The surface that the binder covers on coatomer subunit epsilon from Rhabditida is mostly helical. It spans two stretches, one near each end of the target sequence, and mixes hydrophobic side chains with acidic ones. The binder is a 67-residue minibinder of two helices joined by a loop. All structures and binding effects described here are computed, not measured, and may be mistaken.

Target sequence: MAKSGDIDMLFEVRNNFLLGAYQNSINEAQNVRLKSDEERLARDVYMYRAYIAQNKPSIALSEINASSAPPALVAVRRFAEYMANPANRSKIVEEVEAEFNGDIPNDDTVFLMSAIIYMREQNIDNALRLLHQSDSLECRAATVQCLLKLDRVDLAAKEVKKMQEIDEDSTVTQLALAWLNTALVSLC

Starting binder: SKEKLEALMEVNTQIYENLKKAVARRAERQGGNDEESRKKHAELQEVLDELFQESSKEIEKELEEAQ

Here is the predicted structure of the unmutated complex.
């Protein structure tokens, strides 16, 4: 969470990632100078998510040590495993379910990455239950996607309104608004 | 239907304009007037222009297929 007046050192990393310019996001992640472990972790999360989106999950699998990495990176690595080998997907879903039913780390990235796996498995109900544990704009955007998949445009609109109240200028908020407006046109 | 696709093109244009404004306002809060900051901002705007062209092309393809 950036404080008022602080420079957002991850602006280019995040915005290139959100806009689908994954190679640009990776290049910026490798060049940015960061002061805190929190910022370095966030950078790494975006970078490995970008590699996975480029169909390069093997990079996350080789570079993230699941036994020593922070929970956020363990969750990204699990998503890389899910994407890398369709034959292993049921095993990965079982790991997510075991964690969800047990002691899931209280981390926005863990909630988001686990919810994305549920969404790919068409388990929208469990995705929503995970996403509701986070106030992050990305988790709210994923909630909008879930509600649109359930054809609950009314609820998606309420969620987008909340996102606008939190940060109208956020790229995440504007993407969610875009998804909502596209869905509304398709209904006409 | 032609009316629905034309409405989608207008929504697509509005999406692009809103994203460009959001990125620009966010870049201004970075406080950078130097050459590097302007270059990075221009690169993000180029990404948005490419996204707009790609989405417009997909909508035009849907129009051709609907005929």
């Amino acid at each position: 969470m950036a404080k008022s007046g602080d420079i957002d050192m991850l602006f280019e990393v995040r915005n290139n990632f959100l806009l689908g310019a994954y190679q640009n996001s990776i290049n910026e992640a490798q060049n940015v100078r960061l002061k805190s472990d929190e910022e370095r972790l966030a950078r790494d999360v975006y970078m490995y998510r970008a590699y996975i989106a480029q169909n390069k999950p093997s990079i996350a699998l080789s570079e993230i040590n699941a036994s020593s990495a922070p929970p956020a990176l363990v969750a990204v690595r699990r998503f890389a495993e899910y994407m890398a080998n369709p034959a292993n997907r049921s095993k990965i879903v079982e790991e997510v379910e075991a964690e969800f039913n047990g002691d899931i780390p209280n981390d926005d990235t863990v909630f988001l990455m686990s919810a994305i796996i549920y969404m790919r498995e068409q388990n929208i109900d469990n995705a929503l239950r995970l996403l509701h544990q986070s106030d992050s704009l990305e988790c709210r955007a994923a909630t909008v996607q879930c509600l649109l998949k359930l054809d609950r445009v009314d609820l998606a609109a309420k969620e987008v309104k909340k996102m606008q109240e939190i940060d109208e200028d956020s790229t995440v908020t504007q993407l969610a608004l875009a998804w909502l407006n596209t869905a509304l046109v398709s209904l006409c | 239907s032609k009316e629905k696709l034309e409405a989608l093109m207008e929504v697509n244009t509005q999406i692009y304009e809103n994203l460009k404004k959001a990125v620009a306002r966010r870049a201004e809060r970075q406080g950078g007037n130097d050459e590097e900051s302007r270059k990075k901002h221009a690169e993000l705007q180029e990404v948005l222009d490419e996204l707009f062209q790609e989405s417009s092309k997909e909508i035009e393809k849907e129009l051709e297929e609907a005929q």

The binder's first helix runs from target S186 past L175 and D169 to F11, and its second lies over target N15, L19 and A21. Each variant is compared with the parent sequence, the best design up to that point.

Q30A shortens a binder glutamine that hydrogen-bonds to the backbone of target D8 and rests against D8 and F11. The variant is predicted to bind more weakly, and its placement on the target is uncertain. Alanine has no side-chain amide and little reach, so it probably gives up both kinds of contact.

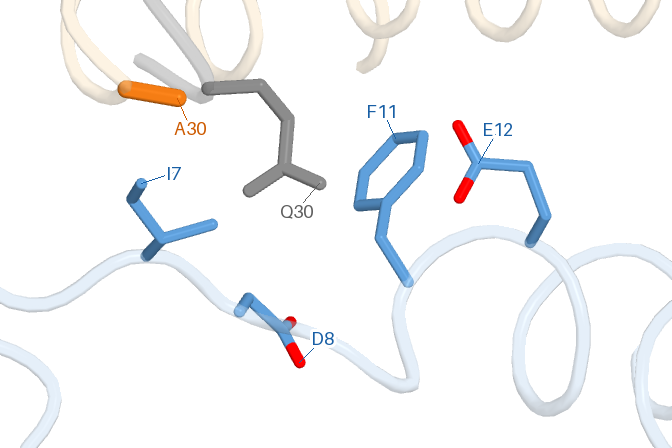
Q30A near target D8 and F11, with the old side chain gray, the new one orange and target residues blue. Only one of the repeated predictions is pictured each time, with dashes for its possible hydrogen bonds; some don't hold up in repeat predictions, and the text doesn't count them.

At the start of the first helix, K4Q replaces a lysine that donates a hydrogen bond to the backbone of target S186. This mutation is expected to hurt. No reliable binding geometry emerges, perhaps because the shorter glutamine fits this site less well.

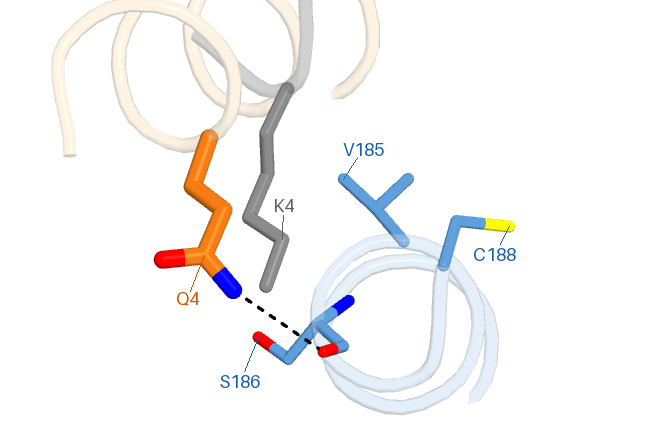
K4Q beside target V185, S186 and C188.

Binder R26 lies against target F11 and forms a salt bridge with D167. With R26V, predicted binding is weaker and the model cannot place the binder with confidence. Valine lacks both the charge to pair with the aspartate and the long stem that presumably suits the aromatic ring.

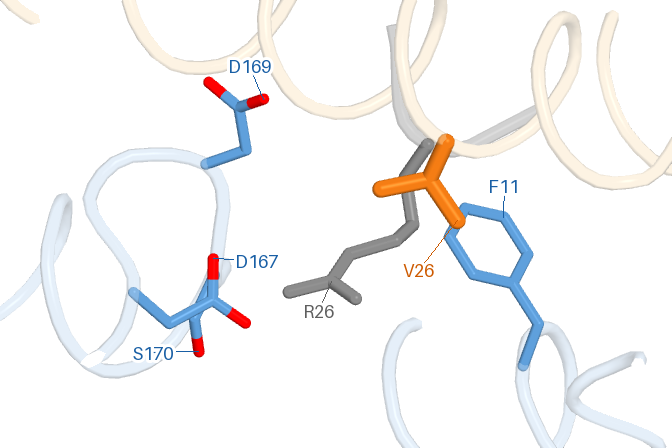
R26V with target F11, D167, D169 and S170.

One variant combines K4M, at the lysine bonded to target S186, with R25K, at an arginine that touches target D169 and pairs with its charge. Predicted binding is about the same, and the parent sequence stays. K25 preserves the salt bridge, while M4 only grazes target V185, S186 and C188. The hydrogen bond from position 4 thus seems dispensable in this pairing, so its loss alone may not explain K4Q.

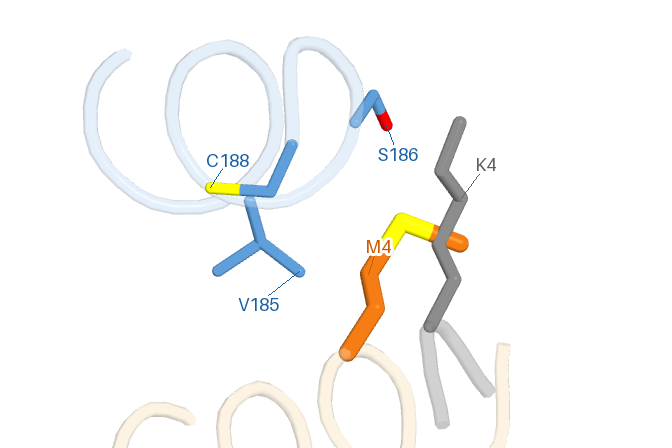
K4M next to target V185, S186 and C188.

R25K, at the partner of target D169, is also paired with L19V, which shortens a binder leucine lying on target Q174 and L175. Together they are expected to hurt, and the complex is poorly defined. Since R25K was tolerated alongside K4M, suspicion falls on the valine's shorter reach, although this variant does not isolate it.

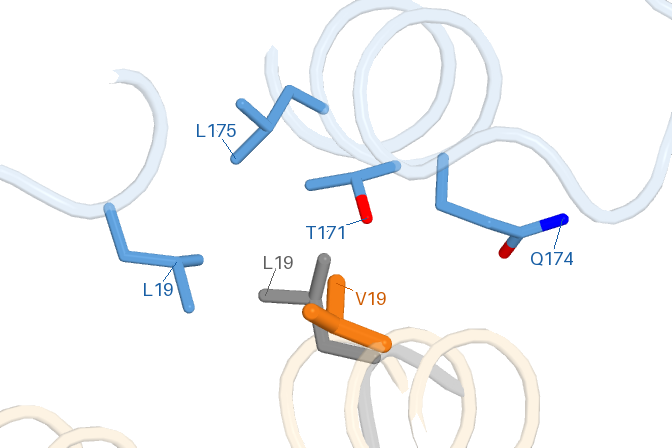
L19V among target L19, T171, Q174 and L175.

G32K puts a lysine in the binder's loop, where the glycine makes no lasting contact with the target. The variant is predicted to bind more tightly and becomes the parent sequence. The lysine finds no consistent partner either. Elsewhere, binder K4 and L5 meet target C188 and binder L8 meets L184, while some packing on target V185, L175 and D169 is lost. The contacts do not explain the gain, which may come indirectly from a less flexible loop.

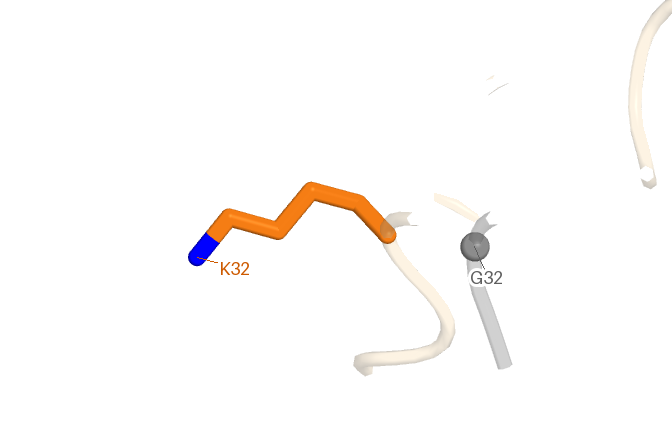
G32K, with no target residue near enough to be drawn.

In this new background, Q30A again removes the glutamine that bonds to the backbone of target D8 and touches F11. Binding is predicted to be much weaker, with no dependable arrangement of the two chains. The same direction in two backgrounds suggests that the glutamine anchors this end of the first helix.

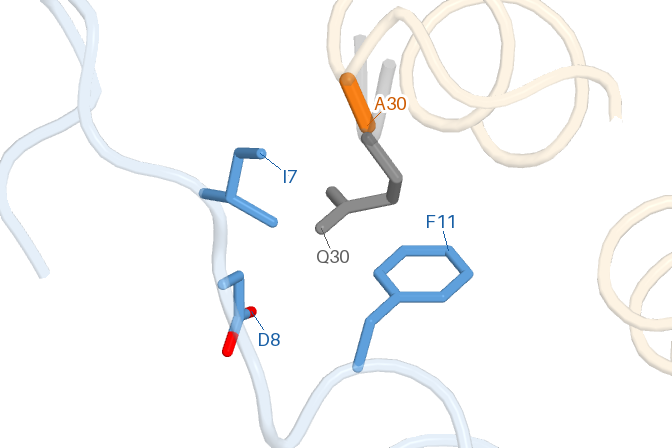
Q30A, laid onto the parent's pose, near target I7, D8 and F11.

On the second helix, E43H changes a glutamate that just brushes target N24, and L51I changes a leucine resting on target L19. The pair is expected to hurt badly. The binder's position becomes uncertain, and the two effects cannot be separated. Isoleucine branches close to the backbone and may fit poorly, but the histidine could equally be responsible.

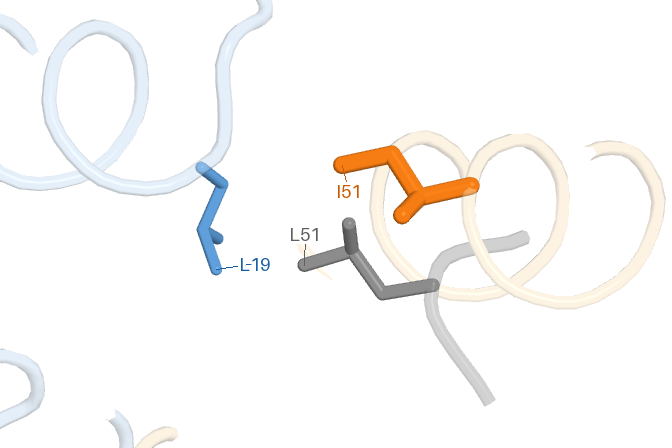
L51I beside target L19.

L51N makes the same binder leucine polar at its contact with target L19. This variant is predicted to bind far more tightly and takes over as the parent sequence. The asparagine hydrogen-bonds to the backbone of target L19, and that directional bond probably locates the helix better than side-chain packing did. Binder H41 also gains contact with target F11, and binder K4 and V11 regain S186 and V185, while some packing on target L177, L184 and C188 disappears.

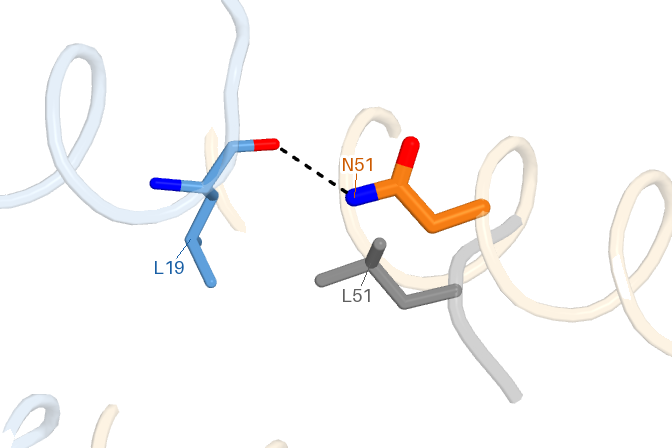
L51N beside target L19.

R25E reverses the charge of the binder arginine that lies against target D169 and forms a salt bridge with it. A large loss of affinity is predicted, and no convincing complex is obtained. Repulsion between the glutamate and the aspartate is the likely cause.

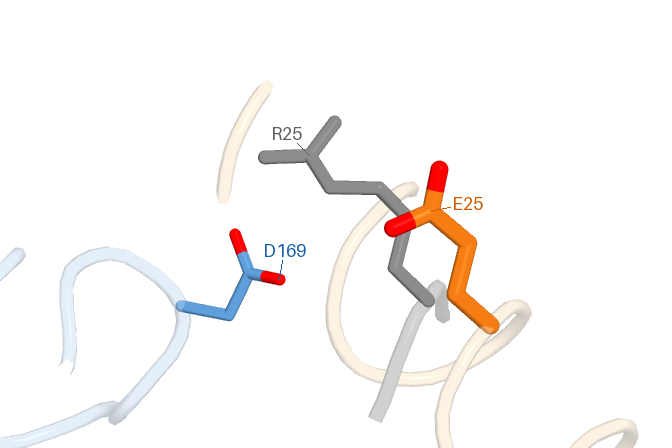
R25E with target D169.

Binder A22 sits against target D169 and Q174. Changing it to asparagine, A22N, leaves expected binding essentially unchanged, and the mutation is not kept. N22 hydrogen-bonds to the backbone of D169, but the binder shifts. It gains contacts with target Q174, N181 and L184, and loses the bond to S186, packing on V185 and the salt bridge to D167. These gains and losses appear to cancel.

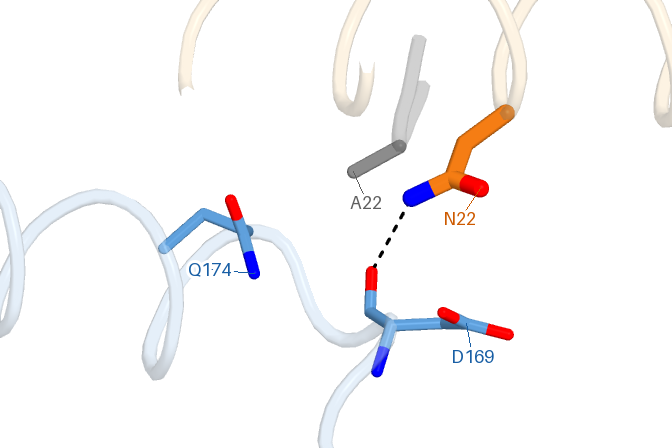
A22N near target D169 and Q174.

R25Y and R26K together replace two binder arginines, the first paired with target D169 and the second with D167 while also touching F11. Tighter binding is predicted, and both mutations enter the parent sequence. Y25 lies against D169 without a salt bridge. K26 keeps the contacts with F11 and D167 and also reaches D169. Neither can be credited alone, but position 25 evidently can do without a positive charge when a lysine next door serves the acidic loop.

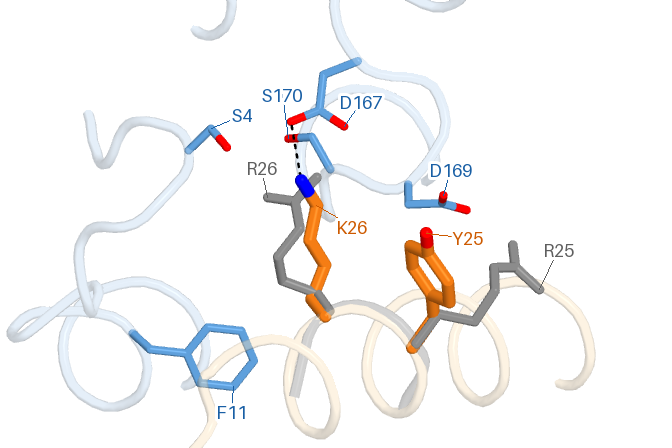
R25Y and R26K with target S4, F11, D167, D169 and S170.

V11L enlarges a binder valine that fits against target N181 and V185. The variant is predicted to bind much more weakly. Leucine still touches N181 but meets T182 in place of V185. The longer side chain seems to trade a close hydrophobic fit for a more polar neighbor.

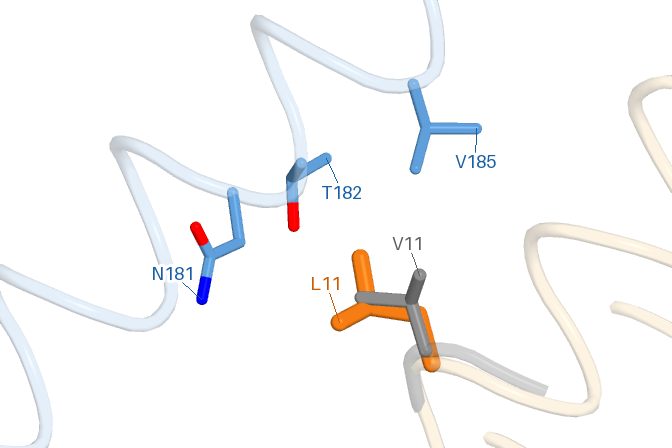
V11L among target N181, T182 and V185.

L19I changes the shape, though not the size, of the binder leucine on target Q174 and L175. It is expected to hurt severely, and the binding mode is left unresolved. Isoleucine, like the valine tried earlier, branches at the beta carbon, which suggests that this site needs leucine's branching farther from the backbone.

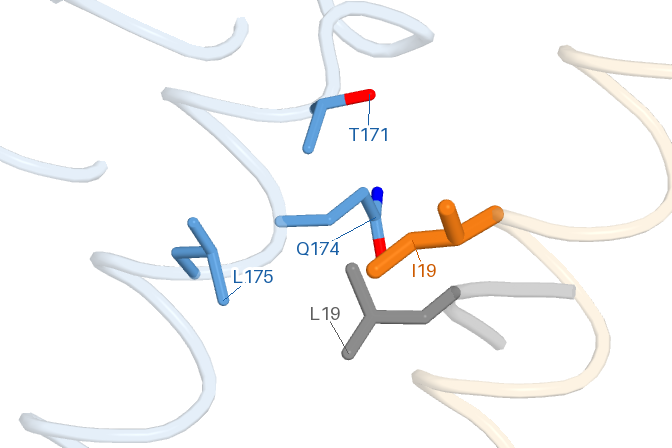
L19I near target T171, Q174 and L175.

Binder H41 leans on target F11 and hydrogen-bonds to E12. Predicted binding falls sharply with H41P, and the model offers no trustworthy placement. Proline cannot supply that hydrogen bond and probably also distorts the second helix, so the result does not show how much the histidine itself contributes.

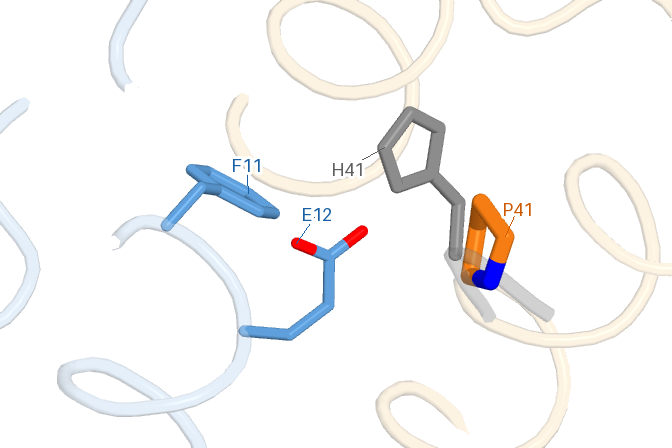
H41P beside target F11 and E12.

L8F and N18R enlarge two binder residues with only glancing contacts, L8 to target T182 and V185 and N18 to target Q174. The double variant is predicted to bind far more weakly. Its position on the target is unclear, and either larger side chain could be crowding the interface.

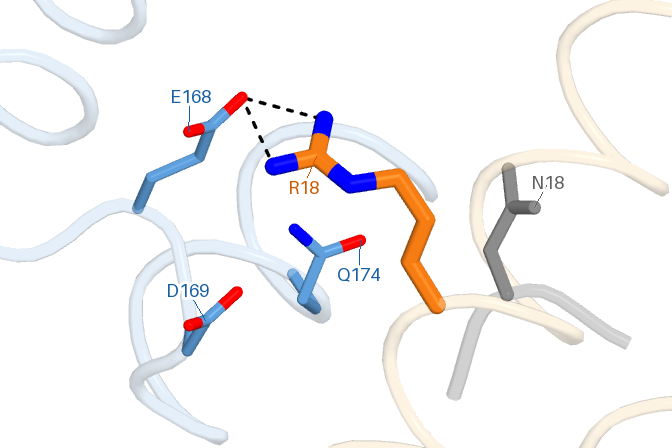
N18R near target E168, D169 and Q174.

L8F by itself changes only the leucine that skims target T182 and V185. It too is expected to hurt greatly, again without a well-defined complex. The phenylalanine is therefore enough to account for the preceding result, and the effect of N18R remains unknown. A light contact apparently need not mean there is room for a rigid ring.

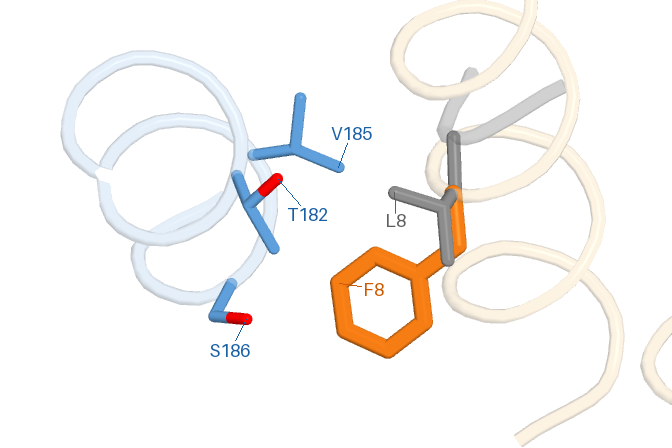
L8F with target T182, V185 and S186.

The best design overall carries R25Y, R26K, G32K and L51N. It is predicted to bind far more tightly than the starting binder, with a confidently modelled interface in which binder K32 now touches target I7.

Final binder: SKEKLEALMEVNTQIYENLKKAVAYKAERQGKNDEESRKKHAELQEVLDENFQESSKEIEKELEEAQ

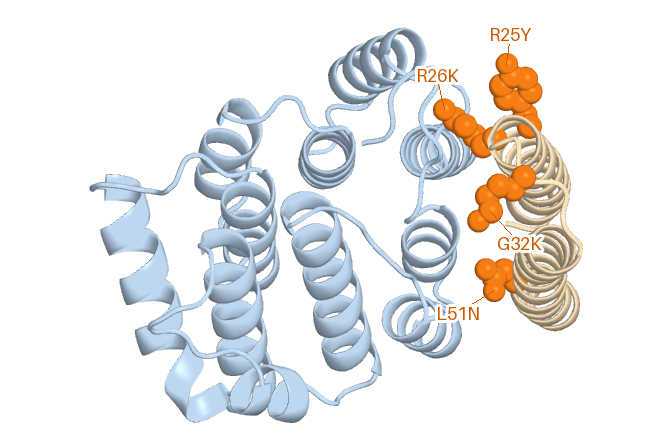
The final complex, with the target pale blue, the binder pale orange and the side chains that differ from the start as orange spheres.

Against this target, the predictions favor closely fitted aliphatic side chains along the binder's first helix: valine at 11 against target N181 and V185, and leucine at 19 against Q174 and L175. At the acidic loop of target D167 and D169, they favor a long, positive residue at binder 26 that also covers target F11, with tyrosine at 25 accompanying lysine at 26 in the best design.

They also favor polar side chains that reach the target's backbone, glutamine at binder 30 for D8 and asparagine at 51 for L19, along with lysine at 32 in the loop and an intact second helix presenting H41 to target F11 and E12. Binder I15, L44, V47 and L48 add hydrophobic contacts but were not varied. The changes to avoid, as modelled, are a negative charge at 25, short side chains at 26 or 30, beta-branching at 19, extra bulk at 8 or 11, glutamine at 4 and proline at 41.